User: The target is a DUF1499 domain-containing protein from Cyanobacteriota.

Target sequence: MAKAVPLPPLPSQGLHLASLLHFSGSRPDNLGVTSGELAPCPSSPNCVSSQSSDLEHKTAPLPIQESPNQAIQRLQEILEAQDNAEIITAEPDYLYAEFTSNIMGFVDDVEFWADTDENVIQVRSASRLGESDLGVNRQRVESIRAKFAPELS

Starting binder sequence: QREDELIIAIARFLFYLYDEYGEDKREEMEEQFRRMADFFSEEDLEEFGMTEDQFERFLDRVFRYFMRNPRRAGDNAEELRRYFQREYRRARR

Modelled complex:
Amino acid sequence: MAKAVPLPPLPSQGLHLASLLHFSGSRPDNLGVTSGELAPCPSSPNCVSSQSSDLEHKTAPLPIQESPNQAIQRLQEILEAQDNAEIITAEPDYLYAEFTSNIMGFVDDVEFWADTDENVIQVRSASRLGESDLGVNRQRVESIRAKFAPELS
Amino acid sequence: QREDELIIAIARFLFYLYDEYGEDKREEMEEQFRRMADFFSEEDLEEFGMTEDQFERFLDRVFRYFMRNPRRAGDNAEELRRYFQREYRRARR
Repeated sequence: MAKAVPLPPLPSQGLHLASLLHFSGSRPDNLGVTSGELAPCPSSPNCVSSQSSDLEHKTAPLPIQESPNQAIQRLQEILEAQDNAEIITAEPDYLYAEFTSNIMGFVDDVEFWADTDENVIQVRSASRLGESDLGVNRQRVESIRAKFAPELS
Repeated sequence: QREDELIIAIARFLFYLYDEYGEDKREEMEEQFRRMADFFSEEDLEEFGMTEDQFERFLDRVFRYFMRNPRRAGDNAEELRRYFQREYRRARR
């Protein structure tokens, strides 16, 4: 049976429509850092990772020009300014947030890890559902990268 | 922008449906996609500058384009986005 028709999103609050919960999927169980690595991307193109080597999934890590903890705190502030982001886990060297799309309520999971061995912030941004995200995960990482960069240009 | 949000939502829904149904269940996929119009009230569609009839025709055109080659659509997200944008603007006339 079809589910109830979704309500329009509330523009000023960015609230997710309750009837779109079927598109939110389930929070994955492979979050976090294991043996110095964020989870690999699946074969689907709706994932980018700074630790992937293939062109479809790879993205650049974020540079660190401060202490790892300060870098993570700055990222936390960037995410807190965004209406569609909800921080789920915040640790001195690790940050995990859910991003929810406005119309259909698709959820993407975004992780940042301060990798002190490589002196970078490793990043993974991945959709829960579907095959393609029309580049949303890559665009998100690039947008955050721009806000994370100092005002150099 | 509301236009880009709608286009991305439609495309992600198509990819979601294709992943769930696949080529073996194309008729079921089409049925579910066509029900997308039920998600939008008349007021919602006014925001996008469309009547219900215009929206249904827009959905039909983008569905047919996607189903010509769903693998190519996944590999060429920017081409897909541009096609959907063109059809969106065409539907509003």

Nothing here is measured in a lab: the structures and the effect of every edit are computer predictions.

Is there any predicted binding benefit from Gly74→Arg in the binder?

Reply: Yes, a predicted benefit. Gly74, in helix 5, only grazes the target's Pro45. Arginine reaches far enough to rest against Pro45 and Glu131, form a salt bridge with Glu131 and hydrogen-bond to the Ser43 backbone. A long, positive side chain seems well matched to these loops. Elsewhere, the binder's Phe39 and Phe40 pick up the target's Ala18. This mutant becomes the baseline.

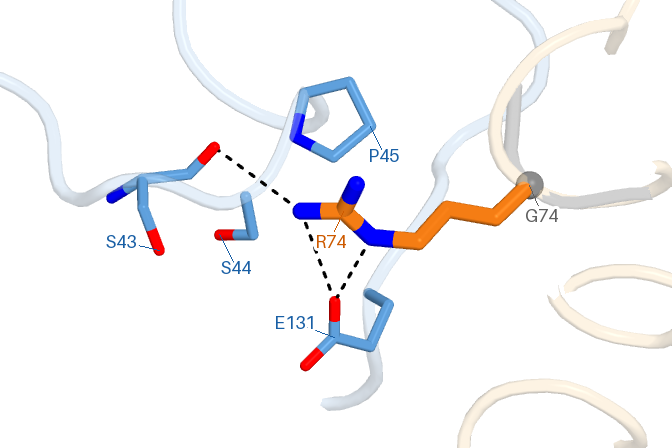
Gly74→Arg near the target's Ser43, Pro45 and Glu131, with the old side chain gray, the new one orange and target residues blue. Each close-up shows one of several predicted models, with close polar atoms joined by dashes; some don't hold up in repeat predictions, and the text doesn't count them.

User: Quick sanity check on Ala11→Val/Phe39→Gln: predicted gain, loss, or wash?

Reply: A large predicted loss, so the baseline stays. Phe39, in helix 2, lies against the target's Leu17, Ala18 and Leu21, with a backbone hydrogen bond to Ala18. Polar glutamine keeps only a faint contact with Leu20. Val11 meets the target's Leu134 as alanine does, but the pose shifts and the binder's Phe15 and Ala77 lose that leucine. Either edit could be responsible.

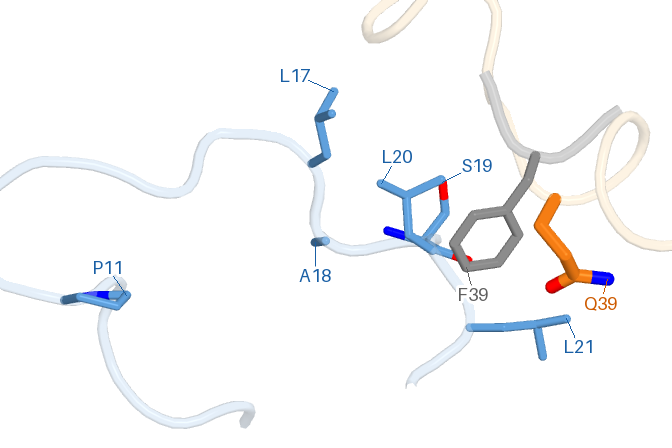
Phe39→Gln beside the target's Leu17, Ala18, Leu20 and Leu21.

User: Does the Ala9→Ile/Ser41→Met mutant lose predicted affinity for the target?

Reply: Yes, much of its predicted affinity is lost. Ile9, in helix 1, touches the same target residues as alanine, Ile103 and Met104, while the binder's Leu6 loses Ile103. In the loop after helix 2, Ser41 skims the target's Leu15 and His16, whereas methionine finds no lasting partner. The nearby Phe39 backbone bond to the target's Ala18 also goes. Crowding at position 9 is plausible, but this pair cannot establish it.

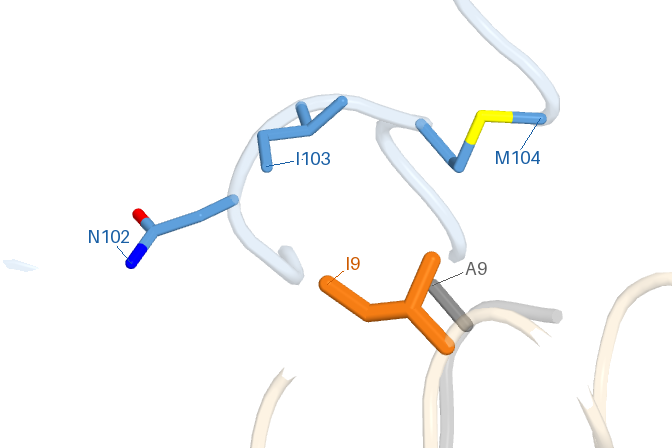
Ala9→Ile next to the target's Asn102, Ile103 and Met104.

User: After Ala11→Gly, how well is this binder expected to bind?

Reply: Probably better than before. Ala11, in helix 1, sits against the target's Leu134, and glycine hardly reaches it. The binder's Leu80 now contacts that leucine, although its Met36 loses the target's Met104. Glycine usually costs helix stability, but here removing the methyl group may let Leu134 settle more comfortably against the binder. Gly11 joins Arg74 in the baseline.

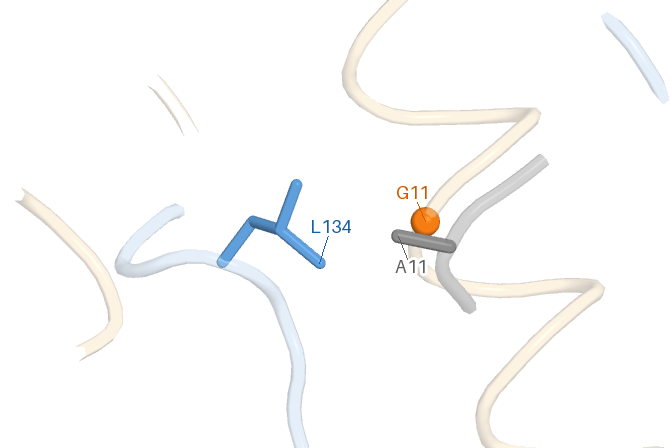
Ala11→Gly facing the target's Leu134.

User: Does the Asp38→Ala/Tyr65→Phe mutant retain less predicted affinity than the baseline?

Reply: No, it is predicted to hold more. Asp38, in helix 2, has no consistent target contact, and alanine just brushes the target's Leu10. Position 65, in helix 4, has none with either ring. The added contacts lie elsewhere: the binder's Phe13 meets the target's Val5 and Phe106, and the binder's Leu17 also reaches Val5. The effect may be indirect, and neither edit can be credited alone. Both enter the baseline.

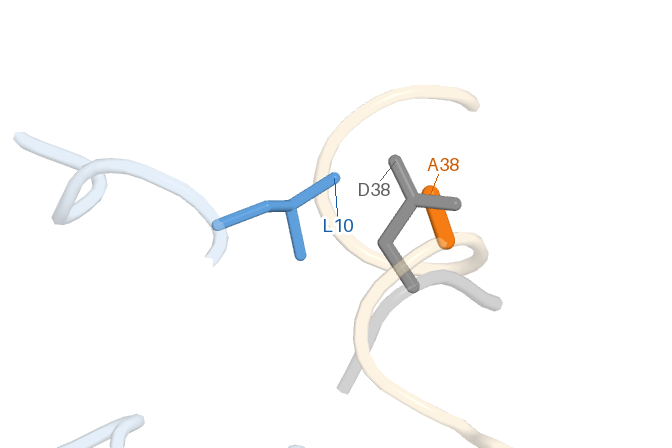
Asp38→Ala near the target's Leu10.

User: Is predicted binding enhanced by Phe48→Gln?

Reply: No, it is diminished in the prediction. Phe48, in helix 3, leans on the target's Ile103, and glutamine gives up that contact. The binder's Glu5 also loses Ile103, and its Phe13 loses the target's Val5 and Phe106. A polar amide is probably a poor substitute for a ring covering this greasy loop residue.

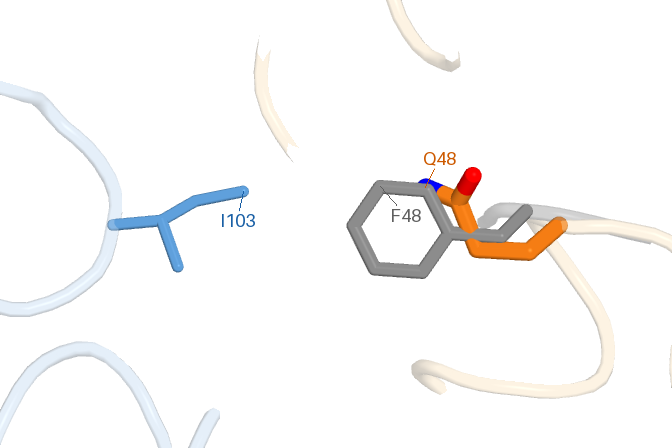
Phe48→Gln beside the target's Ile103.

User: Any predicted benefit from Gly11→Asn/Arg74→Met?

Reply: None. The pair is a major predicted liability, and no reliable bound arrangement emerges, so the new contacts are unknown. Methionine cannot reproduce Arg74's salt bridge to the target's Glu131 or its side-chain hydrogen bond to Ser43. Asparagine adds polar bulk beside the target's Leu134, where glycine does better than alanine. Both could contribute.

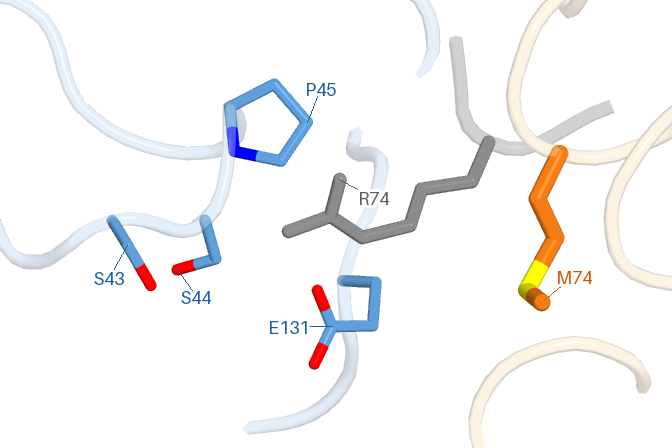
Arg74→Met with the target's Ser43, Pro45 and Glu131.

User: And Tyr21→Leu/Met36→Gln: a predicted gain, loss, or wash?

Reply: A predicted loss. Tyr21, in helix 1, hydrogen-bonds to the backbone of the target's Val5. Leucine has no hydroxyl and makes no stable contact. In helix 2, Met36 lies on the target's Met104, while glutamine meets Leu21 instead. The binder's Phe13 and Tyr16 also let go of Val5, suggesting a looser hold on the target's N-terminal stretch, though the two edits cannot be separated.

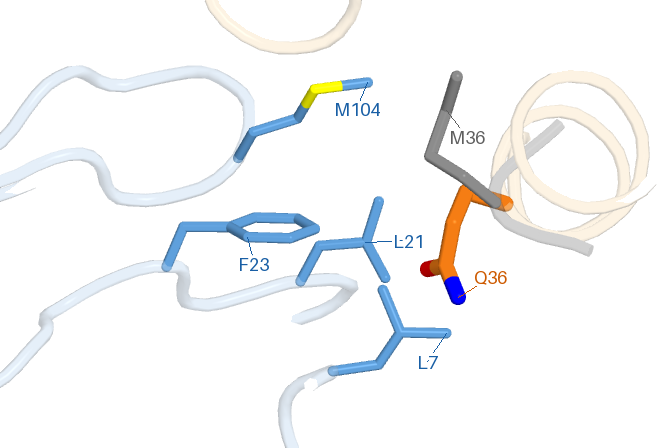
Met36→Gln among the target's Leu7, Leu21, Phe23 and Met104.

User: Does the Asp19→Gln mutant lose affinity in the prediction?

Reply: No, predicted affinity is preserved at about the same level. Asp19, in helix 1, sits near the target's Glu131, another negative charge. Glutamine removes that pairing, touches the target's Gly130 and hydrogen-bonds to its backbone. Meanwhile, the binder's Asp44 loses its packing against the target's His16 and its bond to the Leu17 backbone. These changes may cancel, or the repulsion may matter little. The baseline keeps Asp19.

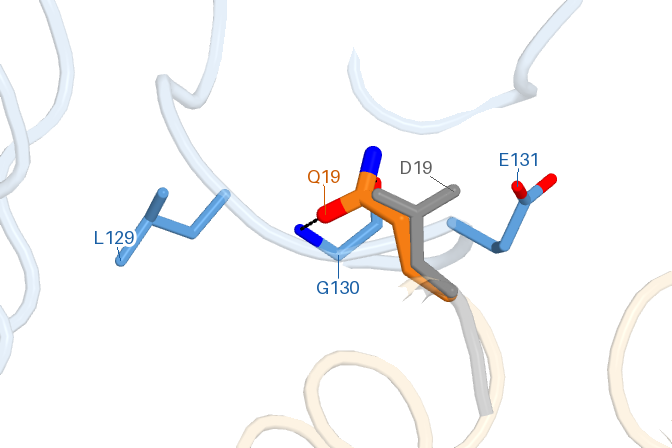
Asp19→Gln near the target's Leu129, Gly130 and Glu131.

User: With Glu5→Gly, how well is the binder expected to bind?

Reply: Probably less well than before. Glu5, early in helix 1, hydrogen-bonds to the target's Asn102 and lies along both Asn102 and Ile103. Glycine leaves only a trace of the Ile103 contact. Glutamate likely suits this loop because its tip accepts a hydrogen bond while its carbon stem covers nonpolar surface. Glycine does neither and may also loosen the helix.

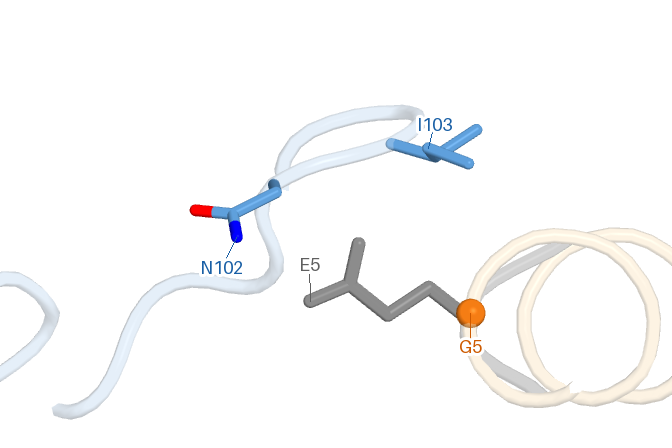
Glu5→Gly next to the target's Asn102 and Ile103.

User: Is the Gly11→Met/Arg81→Ile mutant predicted to retain less affinity than the baseline?

Reply: Yes, far less, and the prediction gives no dependable pose. In the baseline, Gly11 is at the edge of contact with the target's Leu134, as is Arg81, in helix 6, with Leu134 and Gln139. Methionine may simply not fit. Valine, asparagine and methionine at position 11 all appear in much poorer mutants, which suggests a tight space, although each comes with a second edit.

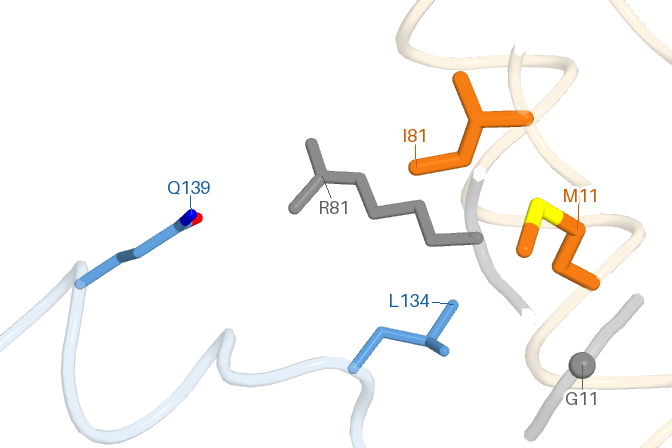
Gly11→Met/Arg81→Ile with the target's Leu134 and Gln139.

User: Does Arg12→Gly enhance predicted binding?

Reply: No, predicted binding is greatly diminished, with no trustworthy placement of the binder. Arg12, in helix 1, forms a salt bridge with the target's Asp108, hydrogen-bonds to Ser127 and lies against Phe106 and Asp133. Glycine can supply none of those side-chain interactions. Because this edit comes alone, it points to Arg12 as an anchor, its charge and reach suiting an acidic site on the target's strands.

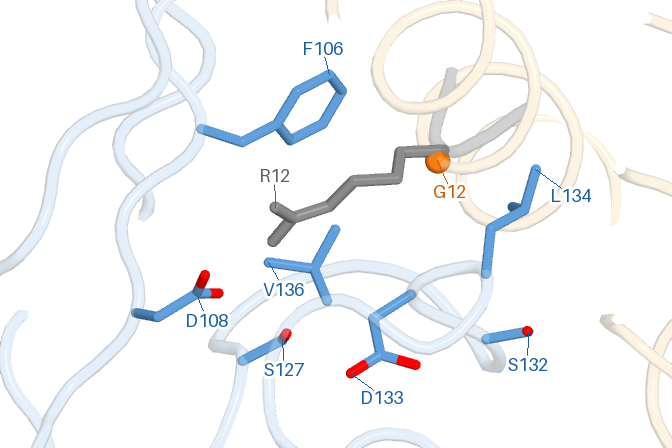
Arg12→Gly with the target's Phe106, Asp108, Ser127 and Asp133.

User: Does Phe40→Tyr bring any predicted benefit?

Reply: None. It is a severe predicted liability. Phe40, in the loop after helix 2, touches the target's Ala18 and Met104, and tyrosine keeps only Ala18. The binder's Asp44 also loses its packing on the target's His16 and its bond to the Leu17 backbone. The only chemical addition is a hydroxyl, so this nonpolar site probably lacks either room or a partner for it.

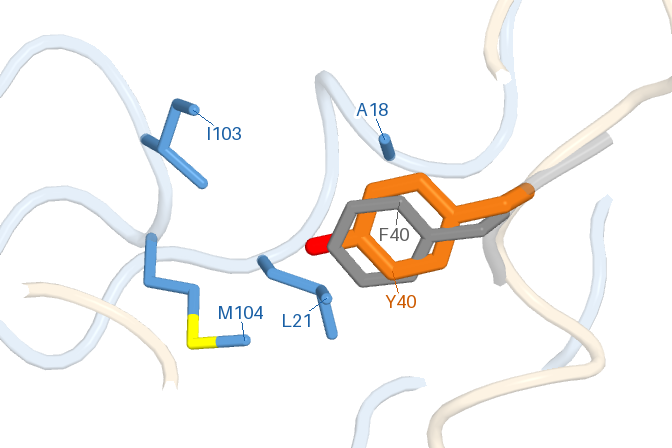
Phe40→Tyr among the target's Ala18, Leu21, Ile103 and Met104.

User: Quick check on Glu20→Asp: is the prediction a gain, a loss, or a wash?

Reply: A predicted loss. Glu20, in helix 1, rests against the target's Val5. The shorter aspartate instead contacts Lys3 and Ala4 and hydrogen-bonds to their backbone. The binder's Phe13 and Leu17 lose Val5 too, and Phe13 loses the target's Phe106. The new bonds may hold the target's N-terminal stretch in a position that sacrifices more valuable hydrophobic packing.

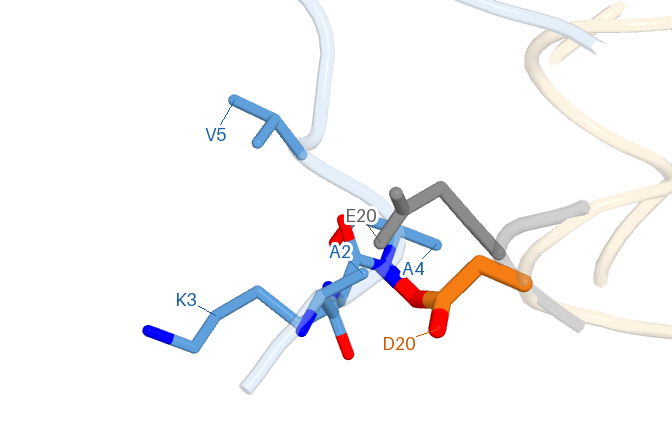
Glu20→Asp along the target's Ala2, Lys3, Ala4 and Val5.

User: Is the Asp44→Ala/Ala77→Leu mutant expected to lose affinity?

Reply: Yes, predicted affinity falls sharply. Asp44, in helix 3, lies against the target's His16 and hydrogen-bonds to it and to the backbone of Leu17 and Ala18. Alanine keeps none of this. In helix 6, Ala77 only skirts the target's Ser132 and Leu134, while leucine makes fuller contact with Leu134. Losing the hydrogen bonds is a plausible cause, but crowding by Leu77 could matter too.

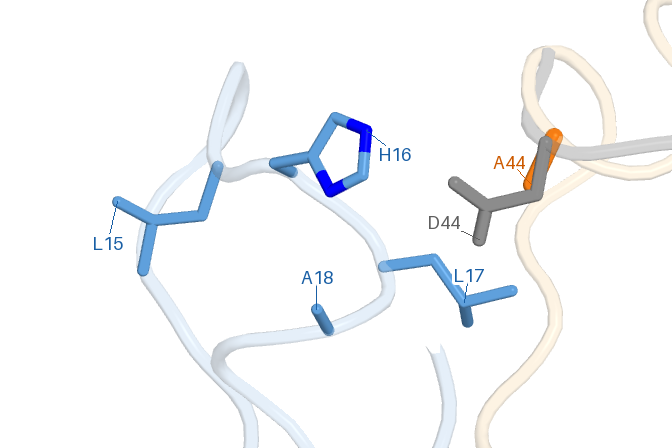
Asp44→Ala beside the target's Leu15, His16, Leu17 and Ala18.

User: After Ala9→Leu, how well should the binder bind?

Reply: Probably far less well than before. Leucine keeps alanine's contacts with the target's Ile103 and Met104 and adds Phe106. However, the binder's Glu5, one helical turn away, loses its hydrogen bond to the target's Asn102 and its packing on Asn102 and Ile103. The extra bulk likely pries helix 1 away from this loop, which would also fit the earlier mutant containing Ile9.

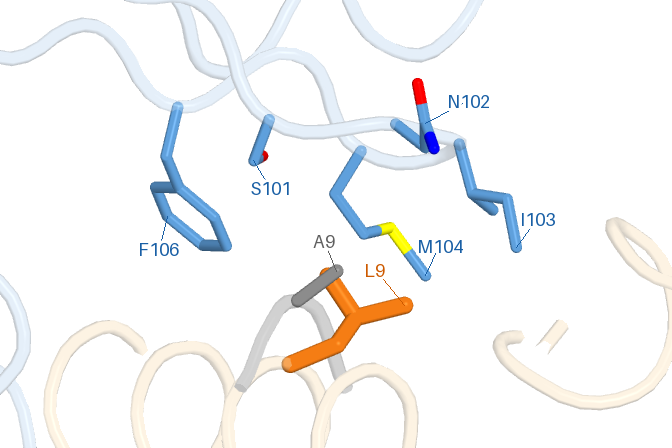
Ala9→Leu near the target's Asn102, Ile103, Met104 and Phe106.

User: Which design comes out best overall, and what does this target want from a binder?

Reply: The best is the baseline carrying Ala11→Gly/Asp38→Ala/Tyr65→Phe/Gly74→Arg. It is predicted to bind far better than the starting design, with a confidently modelled interface.

Final binder sequence: QREDELIIAIGRFLFYLYDEYGEDKREEMEEQFRRMAAFFSEEDLEEFGMTEDQFERFLDRVFRFFMRNPRRARDNAEELRRYFQREYRRARR

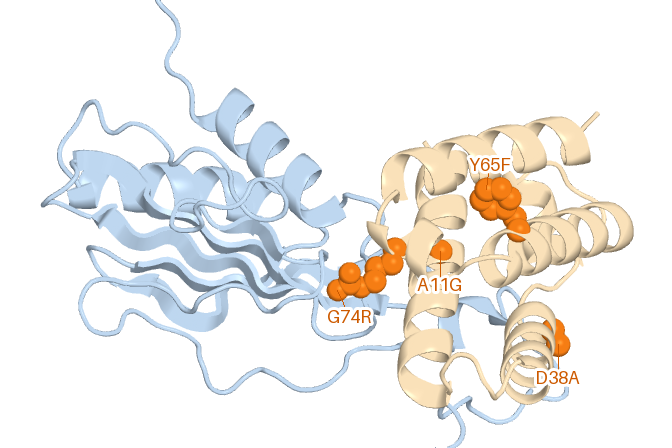
The whole final complex, with the target pale blue, the binder pale orange and side chains that differ from the start as orange spheres.

The predictions favor long, positive side chains facing the target's acidic sites: the binder's Arg12 at Asp108 and Arg74 at Glu131. They also favor glutamate at binder position 5, bonding to the target's Asn102, and at position 20, resting on its Val5. The binder's Asp44 and Tyr21 bond to the target's backbone and look worth keeping, though each is only changed as part of a pair.

The target's nonpolar surface appears to want aromatic rings. Single edits support the binder's Phe40 against Ala18 and Met104, and its Phe48 against Ile103. The binder's Phe39 covers the leucine-rich patch around the target's Ala18, with less direct evidence. The binder's Phe13, Phe15 and Tyr16 add further packing but are untested.

Where helix 1 runs close to the target, the predictions favor small residues: alanine at position 9 and glycine at 11. They argue against extra bulk there, a hydroxyl on the ring at 40, glutamine at 48 and a shorter acid at 20, even when such an edit brings new contacts.